The surface this nanobody covers on a bacterial acyl-CoA thioesterase is mostly β-strand, together with the target's N-terminal tip and part of a helix. All structures and binding effects here are computed, and none has been measured.

Target sequence: MQHLYPVTIRETHIDSLGHVNNAVYLTLFEEARWEWITAGGYGLEQIRQYKQSPVILDVTAKFLREVHLREEVVIESRLISYEGKIAKLEQDMLRTDADGGKTVCCAAVFTMGFFDLEARKLIAPTPRWKRALGLPE

Starting nanobody: QLQLVESGGGLVQAGGSMRLSCAASRNVAGYLMGWHRQAPGKQRELVAKIVRKFTLYADSVKGRFTISRDNTKNTVYLQMNSLKVEDTAVYYCAAYDFKTRETYWGQGTQVTVSS

Predicted structure:
Amino acid sequence: MQHLYPVTIRETHIDSLGHVNNAVYLTLFEEARWEWITAGGYGLEQIRQYKQSPVILDVTAKFLREVHLREEVVIESRLISYEGKIAKLEQDMLRTDADGGKTVCCAAVFTMGFFDLEARKLIAPTPRWKRALGLPE
Amino acid sequence: QLQLVESGGGLVQAGGSMRLSCAASRNVAGYLMGWHRQAPGKQRELVAKIVRKFTLYADSVKGRFTISRDNTKNTVYLQMNSLKVEDTAVYYCAAYDFKTRETYWGQGTQVTVSS
Repeated sequence: MQHLYPVTIRETHIDSLGHVNNAVYLTLFEEARWEWITAGGYGLEQIRQYKQSPVILDVTAKFLREVHLREEVVIESRLISYEGKIAKLEQDMLRTDADGGKTVCCAAVFTMGFFDLEARKLIAPTPRWKRALGLPE
Repeated sequence: QLQLVESGGGLVQAGGSMRLSCAASRNVAGYLMGWHRQAPGKQRELVAKIVRKFTLYADSVKGRFTISRDNTKNTVYLQMNSLKVEDTAVYYCAAYDFKTRETYWGQGTQVTVSS
């Protein structure tokens, strides 16, 4: 399942040297994940209702190309695998080049679980959570 | 209220080509536009998406189908080449508004690929 989130780089995203701070990339990836799961029907309302939430367990990020103020990029998010209680997600920040090609500006792999807030433990994905991610139930 | 109207469907022989159009009732430049399809007895599935200039395709159609848009005409296109019998479905245009999180659907257009 893939999700596309358009982003325009704004003044709030850059430091005094005109660069996007490394932590800002992670913040933008998080925004894209929230949009993705909310559009899939498992956003904040469902987390509050069912007391079960996705959680990020780790991330590996590569910072490959600078992005600049006012640049229009797209974050592509996709599920790589969901084995037992553990998912791997890939998120890429992409620039469309003048010739129509695409350049990866930042790439990250996230490890994600599904956490039961009442039982305080990781659980296997529920049918509703699978549906939000576009997995067969 | 955004309305989407698909056109261009019909009967085509396997190996042939067809272009679908989706006319929007107002400006959709900021929307995530897409095509989905539903074969009889199956769930609706993604075919292609476009936002700004970035495109995404289902694996089953990569290299055969091309999504494009003309924002001056508020229209999105799906060029379908090398059609197969398994491409037979009702094709739906979709528009997603990031501000409201609403999805708008057209009524669909039938594509039938004969062997």

Residues are numbered sequentially along each chain, not by an antibody scheme. Every swap is in the binder, and each variant is compared with the template, the best design up to that point.

## Variant 1: F98L

Is the F98L variant a poorer binder than the template? Yes, it is predicted to be poorer. The swap replaces an aromatic ring in CDR3 with a smaller aliphatic side chain. Neither this variant nor the starting design can be placed reliably on the target, so contacts cannot explain the difference.

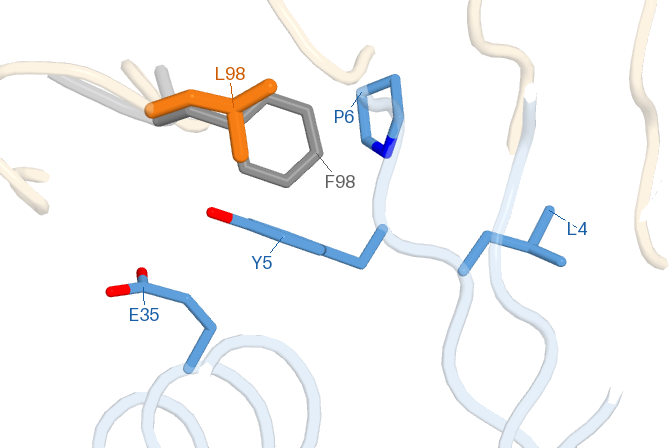
F98L with target L4, Y5, P6 and E35, showing the old side chain in gray, the new one in orange and target residues in blue. Here and below, any dashes link polar atoms that lie close in one sampled model; a bond that most other predictions lack is treated as absent in the text.

## Variant 2: Y96N

Good or bad for binding: Y96N? Bad, according to the prediction. A large CDR3 aromatic becomes a short polar amide. The lost ring may matter, but the binding geometry is uncertain before and after.

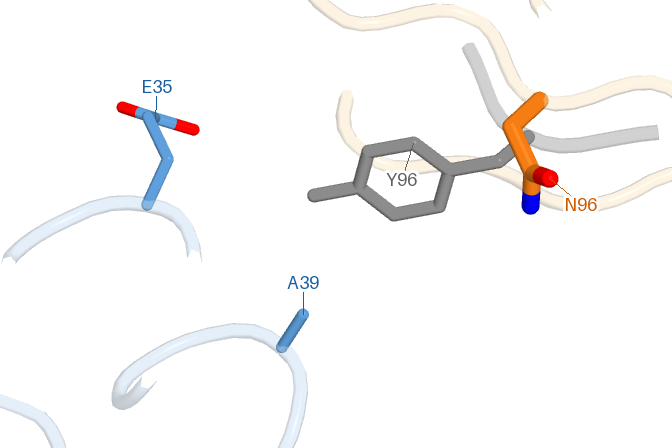
Y96N with target E35 and A39.

## Variant 3: R101L

Would R101L hurt how this binder sticks to the target? Yes, it is predicted to hurt. Leucine removes a positive charge from CDR3 and shortens the side chain, though without a dependable pose no particular contact can be blamed.

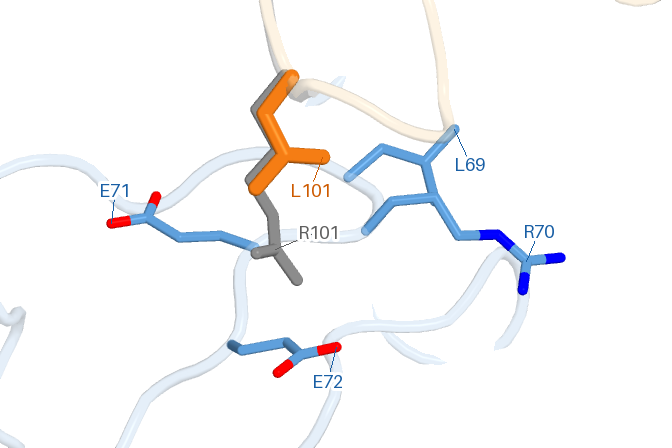
R101L with target L69, R70, E71 and E72, the old binder laid onto the new pose.

## Variant 4: Y96V

How is binding affected by Y96V? Negatively, in the model. Placement remains uncertain, but hydrophobic valine and polar asparagine both fall short of tyrosine, which suggests that size or ring shape counts here.

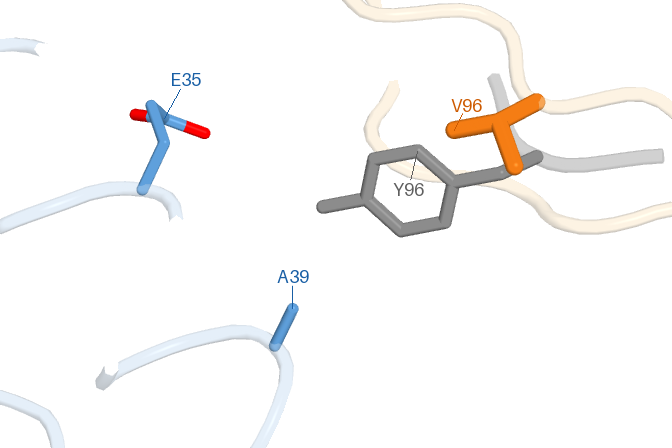
Y96V with target E35 and A39.

## Variant 5: R101Y

Does the R101Y variant bind more tightly than the template? No, predicted binding is weaker. Tyrosine offers bulk and a hydrogen-bonding group but, like leucine, no charge. Charge may therefore matter, although there is no trustworthy pose to confirm it. The starting design remains the template.

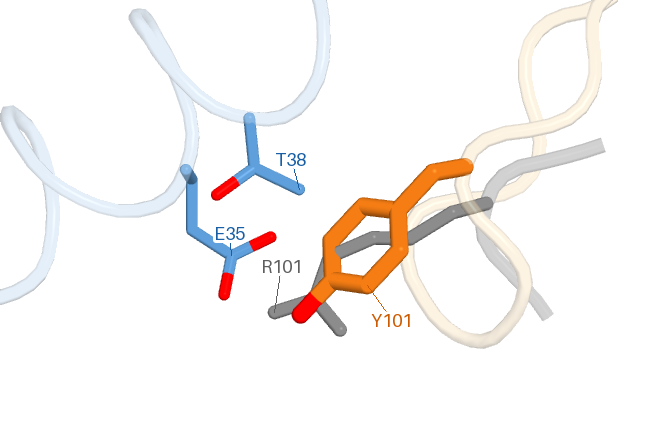
R101Y with target E35 and T38.

## Variant 6: F54I

True or false: the F54I variant and the template bind about equally? False; the variant is predicted to bind far better. The binder now settles into a well-defined pose, with I54 of CDR2 against V74, L94 and K102 on the target's strands.

A compact, branched side chain plausibly fits these two aliphatic residues and the lysine's hydrocarbon stem better than a broad ring does. F54I is carried forward.

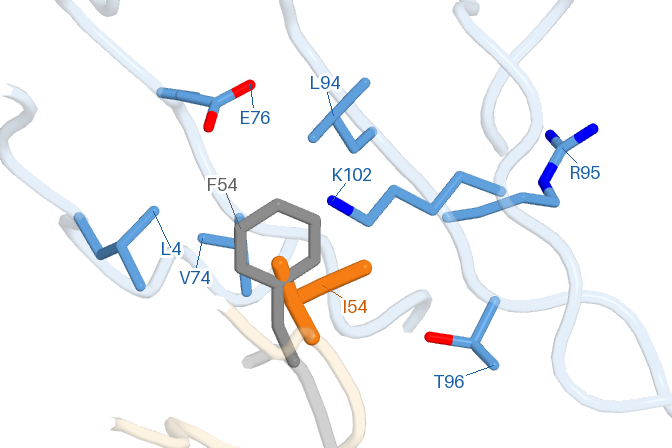
F54I with target residues including V74, L94 and K102.

## Variant 7: L56A

Is the L56A variant a poorer binder than the template? No, it is predicted to be a better one. In CDR2, L56 lies against target Q2 and L4, whereas A56 meets M1 and Q2. The binder's framework L46 and CDR2 K49 also gain contact with target M1.

The smaller side chain may make room for the target's N-terminus to rest against the binder. L56A joins F54I in the template.

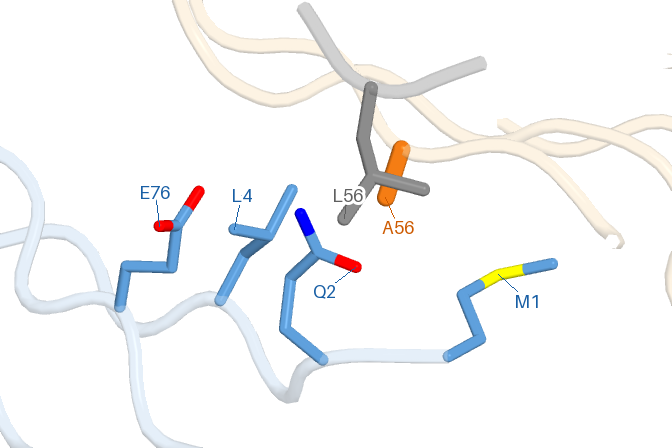
L56A with target M1, Q2, L4 and E76.

## Variant 8: R101L

Good or bad for binding: R101L on the present template? Bad, with a large predicted loss. R101 forms a salt bridge with E35 and leans on T38, both in the target's helix. Leucine only grazes E35.

This spot appears to call for a long, positively charged side chain, which also fits the earlier losses with leucine and tyrosine. R101 stays.

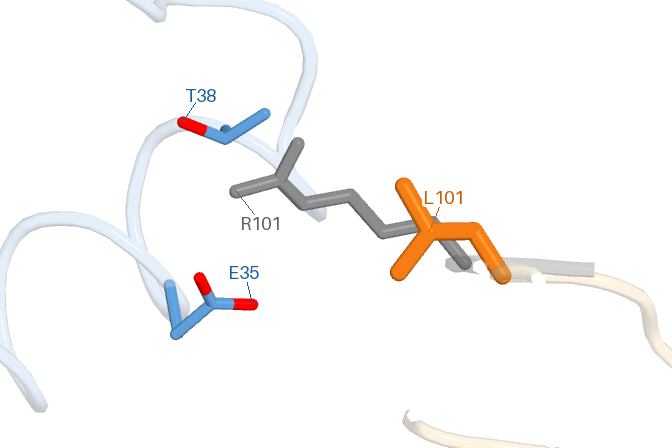
R101L with target E35 and T38.

## Variant 9: A56Q

Would A56Q hurt how the binder sticks? No, the model shows no real effect. Glutamine keeps alanine's contacts with target M1 and Q2, reaches L4, and hydrogen-bonds to E76 and the backbone of Q2.

The new bonds may only repay the cost of taking a flexible amide out of water. Since glutamine is tolerated, leucine's drawback here may be its branched shape more than its size. The template keeps A56.

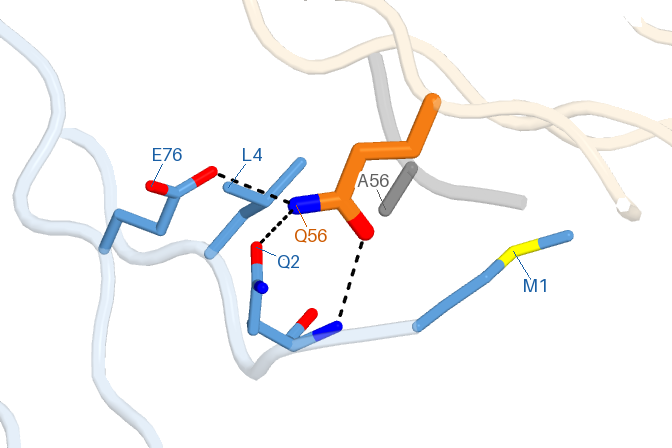
A56Q with target M1, Q2, L4 and E76.

## Variant 10: V51L

How is binding affected by V51L? Hardly at all, by prediction. V51 in CDR2 nestles against target L4, P6 and V74, and leucine keeps these partners while adding Y5. This hydrophobic patch seems to accept either aliphatic side chain, and V51 is retained.

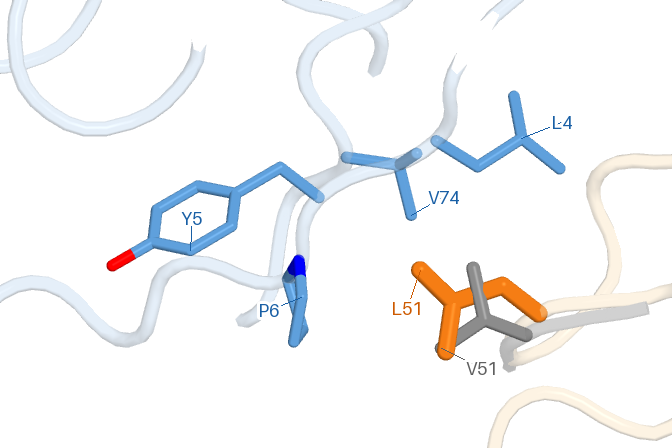
V51L with target L4, Y5, P6 and V74.

## Variant 11: K53D

Does the K53D variant bind more tightly than the template? No, computed binding is essentially unchanged. Lysine and aspartate both rest on target T96, an uncharged partner, which may be why reversing this CDR2 charge matters so little. K53 stays.

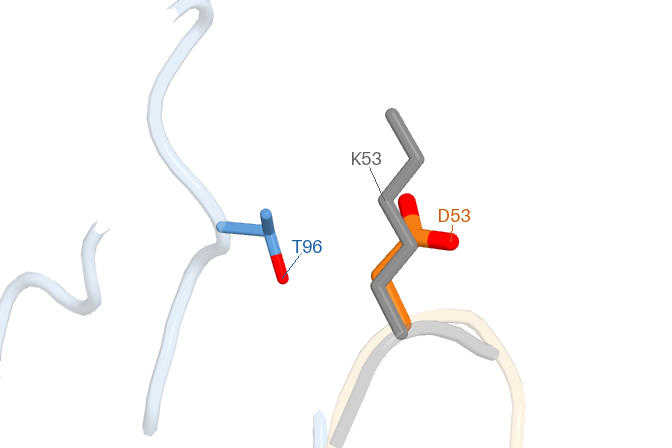
K53D with target T96.

## Variant 12: R52I

True or false: the R52I variant and the template bind about equally? True, as modelled. R52 in CDR2 lies across target P6, E72 and V74. It also hydrogen-bonds to T8 and the backbones of V7 and V73, and forms a salt bridge with E72.

Isoleucine gives up all those polar bonds but keeps the packing and adds target T96. Nonpolar contact apparently makes up the difference. The template keeps R52.

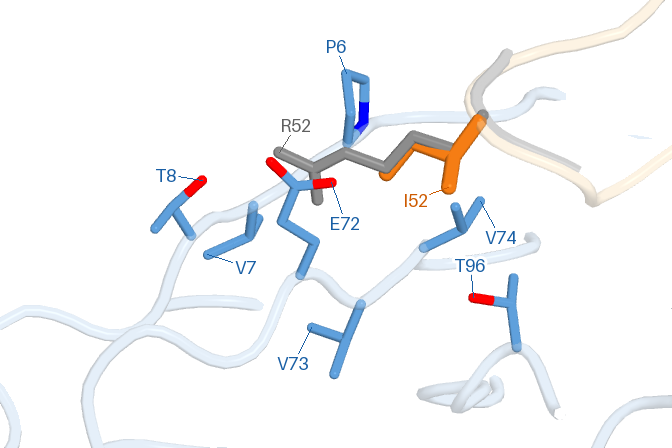
R52I with target P6, V7, T8, E72, V73, V74 and T96.

## Variant 13: Y57F

Is the Y57F variant a poorer binder than the template? No, it is predicted to be equivalent. Either ring at this CDR2 position just brushes target M1, and binder V51 loses its contact with target V74 at no evident cost. The hydroxyl seems dispensable, but the swap is not carried forward.

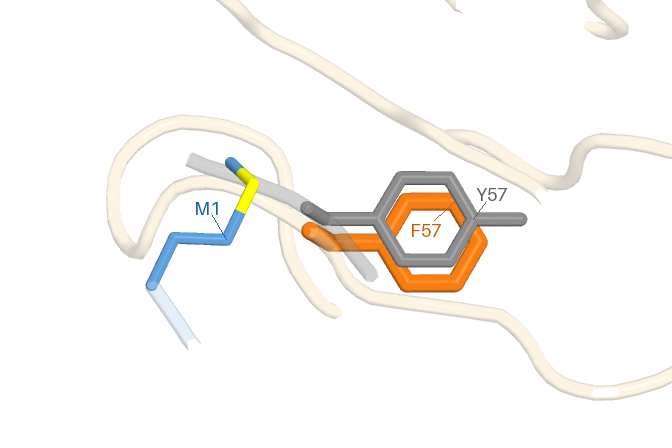
Y57F with target M1.

## Variant 14: T55P

Good or bad for binding: T55P? Good, the prediction says. Threonine and proline each make only glancing contact with target L4. Elsewhere, binder R52 loses its salt bridge to target E72, and binder I54 loses a contact with target L4.

These changes do not explain the gain. Proline restricts the backbone and may hold CDR2 in a shape suited to the strands. T55P joins the template.

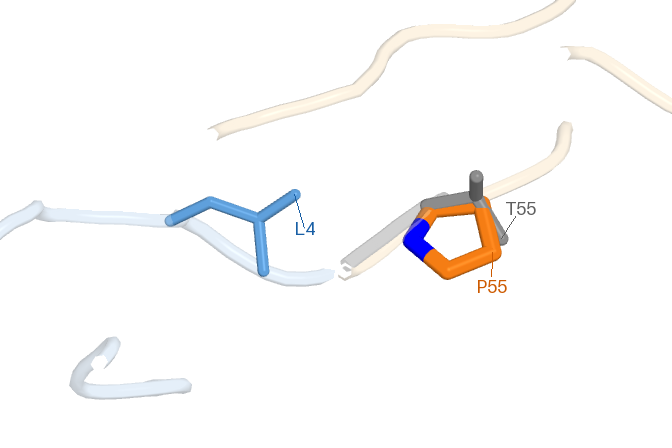
T55P with target L4.

## Variant 15: Y96V

Would Y96V hurt how the present template sticks? Yes, it is predicted to hurt badly. Y96 only skims E35 and A39 on the target's helix, yet with valine the binder no longer has a reliable pose.

Such light contact hardly accounts for so large a loss. The ring may support the shape of CDR3, consistent with the earlier valine and asparagine results. Y96 stays.

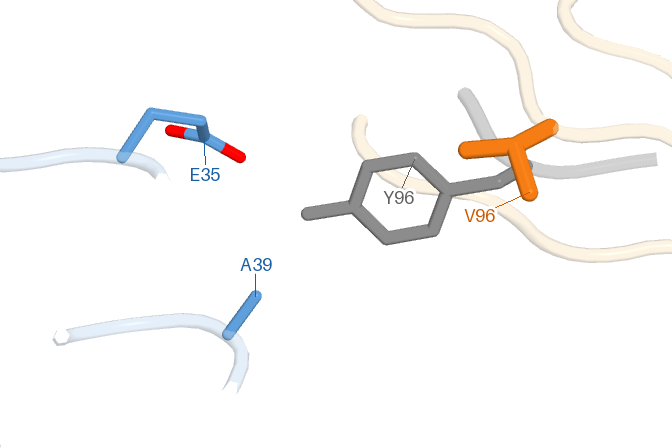
Y96V with target E35 and A39.

## Variant 16: Y57S

How is binding affected by Y57S? Very negatively, in the model. Serine, like tyrosine, has only slight contact with target M1. Binder R52 regains its salt bridge with target E72, while binder R101 loses its packing against target T38.

The direct contact does not explain the drop. Since phenylalanine is tolerated on the preceding template, the ring may brace the binder's own structure. Y57 is kept.

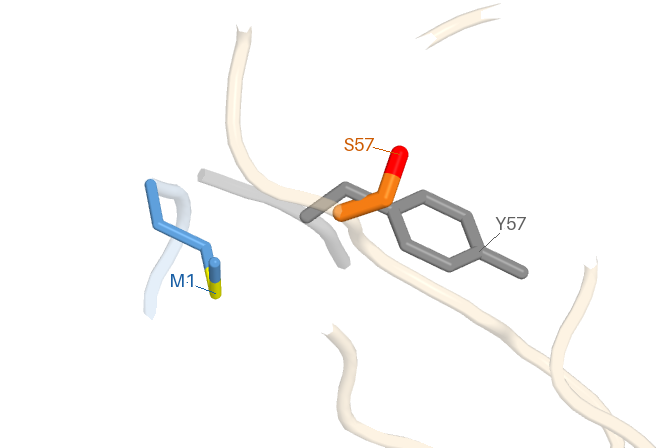
Y57S with target M1.

## Variant 17: L32V

Does the L32V variant bind more tightly than the template? No, predicted binding is far weaker. L32 in CDR1 just reaches target L4, while the shorter valine has no lasting contact with the target. Binder I54 and A56 pick up contacts with L4.

Leucine may help position the neighbouring loops, a role that a shorter, β-branched side chain could fill poorly. L32 stays.

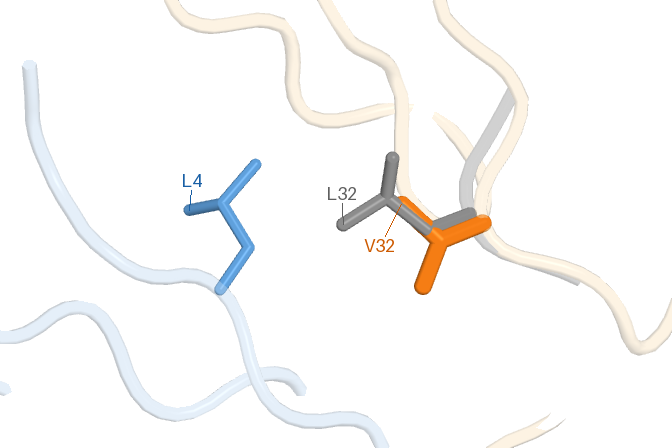
L32V with target L4.

## Variant 18: R52N

True or false: the R52N variant and the template bind about equally? False; the variant is predicted to bind worse. Asparagine retains only the contact with target V74, losing arginine's packing against P6 and E72 and its hydrogen bonds to V7, T8 and V73.

Isoleucine also lacks those bonds, yet holds its own on the preceding template. The likelier cause is therefore that asparagine covers too little of the strand surface. R52 stays.

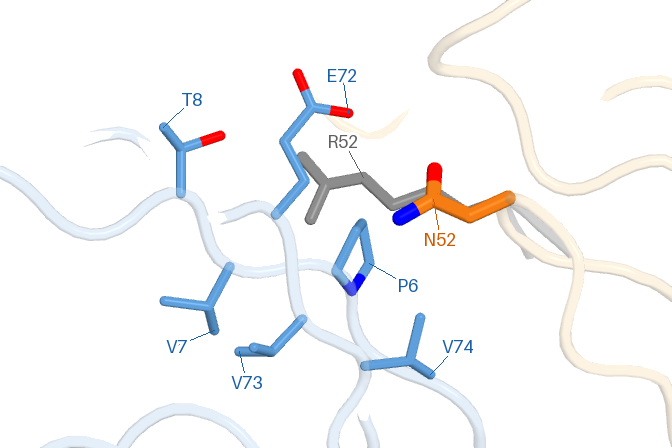
R52N with target P6, V7, T8, E72, V73 and V74.

## The resulting design

The best design overall carries F54I/T55P/L56A. It is predicted to bind far better than the starting nanobody, and its interface is modelled with confidence.

Final sequence: QLQLVESGGGLVQAGGSMRLSCAASRNVAGYLMGWHRQAPGKQRELVAKIVRKIPAYADSVKGRFTISRDNTKNTVYLQMNSLKVEDTAVYYCAAYDFKTRETYWGQGTQVTVSS

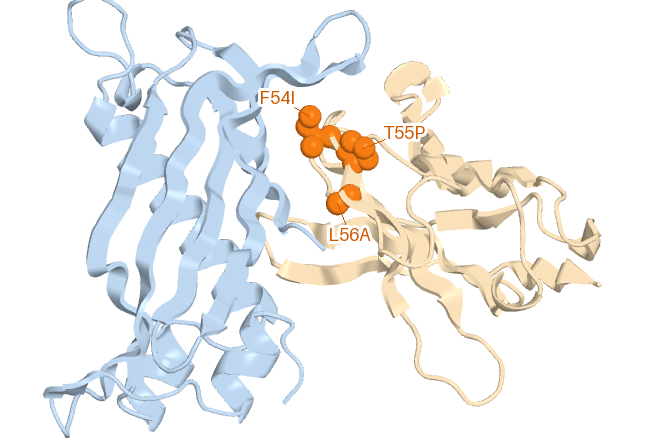
The whole final complex, with the target in pale blue, the binder in pale orange and the F54I/T55P/L56A side chains as orange spheres.

## What this target wants

The predictions favor a CDR2 that covers the target's strands with well-fitted, largely nonpolar packing. That means valine or leucine at binder position 51, arginine or isoleucine at 52, and isoleucine at 54, followed by proline at 55. Position 53 accepts either charge. Alanine or glutamine at 56 suits the target's N-terminus, which binder L46 and K49 also hold, K49 with a hydrogen bond to the backbone of target Q2.

In CDR3, they favor R101 paired with target E35 and the ring of F98 against target Y5 and P6. They also favor keeping binder L32, Y96 and an aromatic ring at 57, even though these make little direct contact.

The choices predicted to weaken binding are phenylalanine at 54, leucine at 56, asparagine at 52, uncharged leucine or tyrosine at 101, and shrinking L32 or replacing the rings at 57, 96 and 98 with smaller side chains. Extra contacts or hydrogen bonds alone do not guarantee better predicted binding.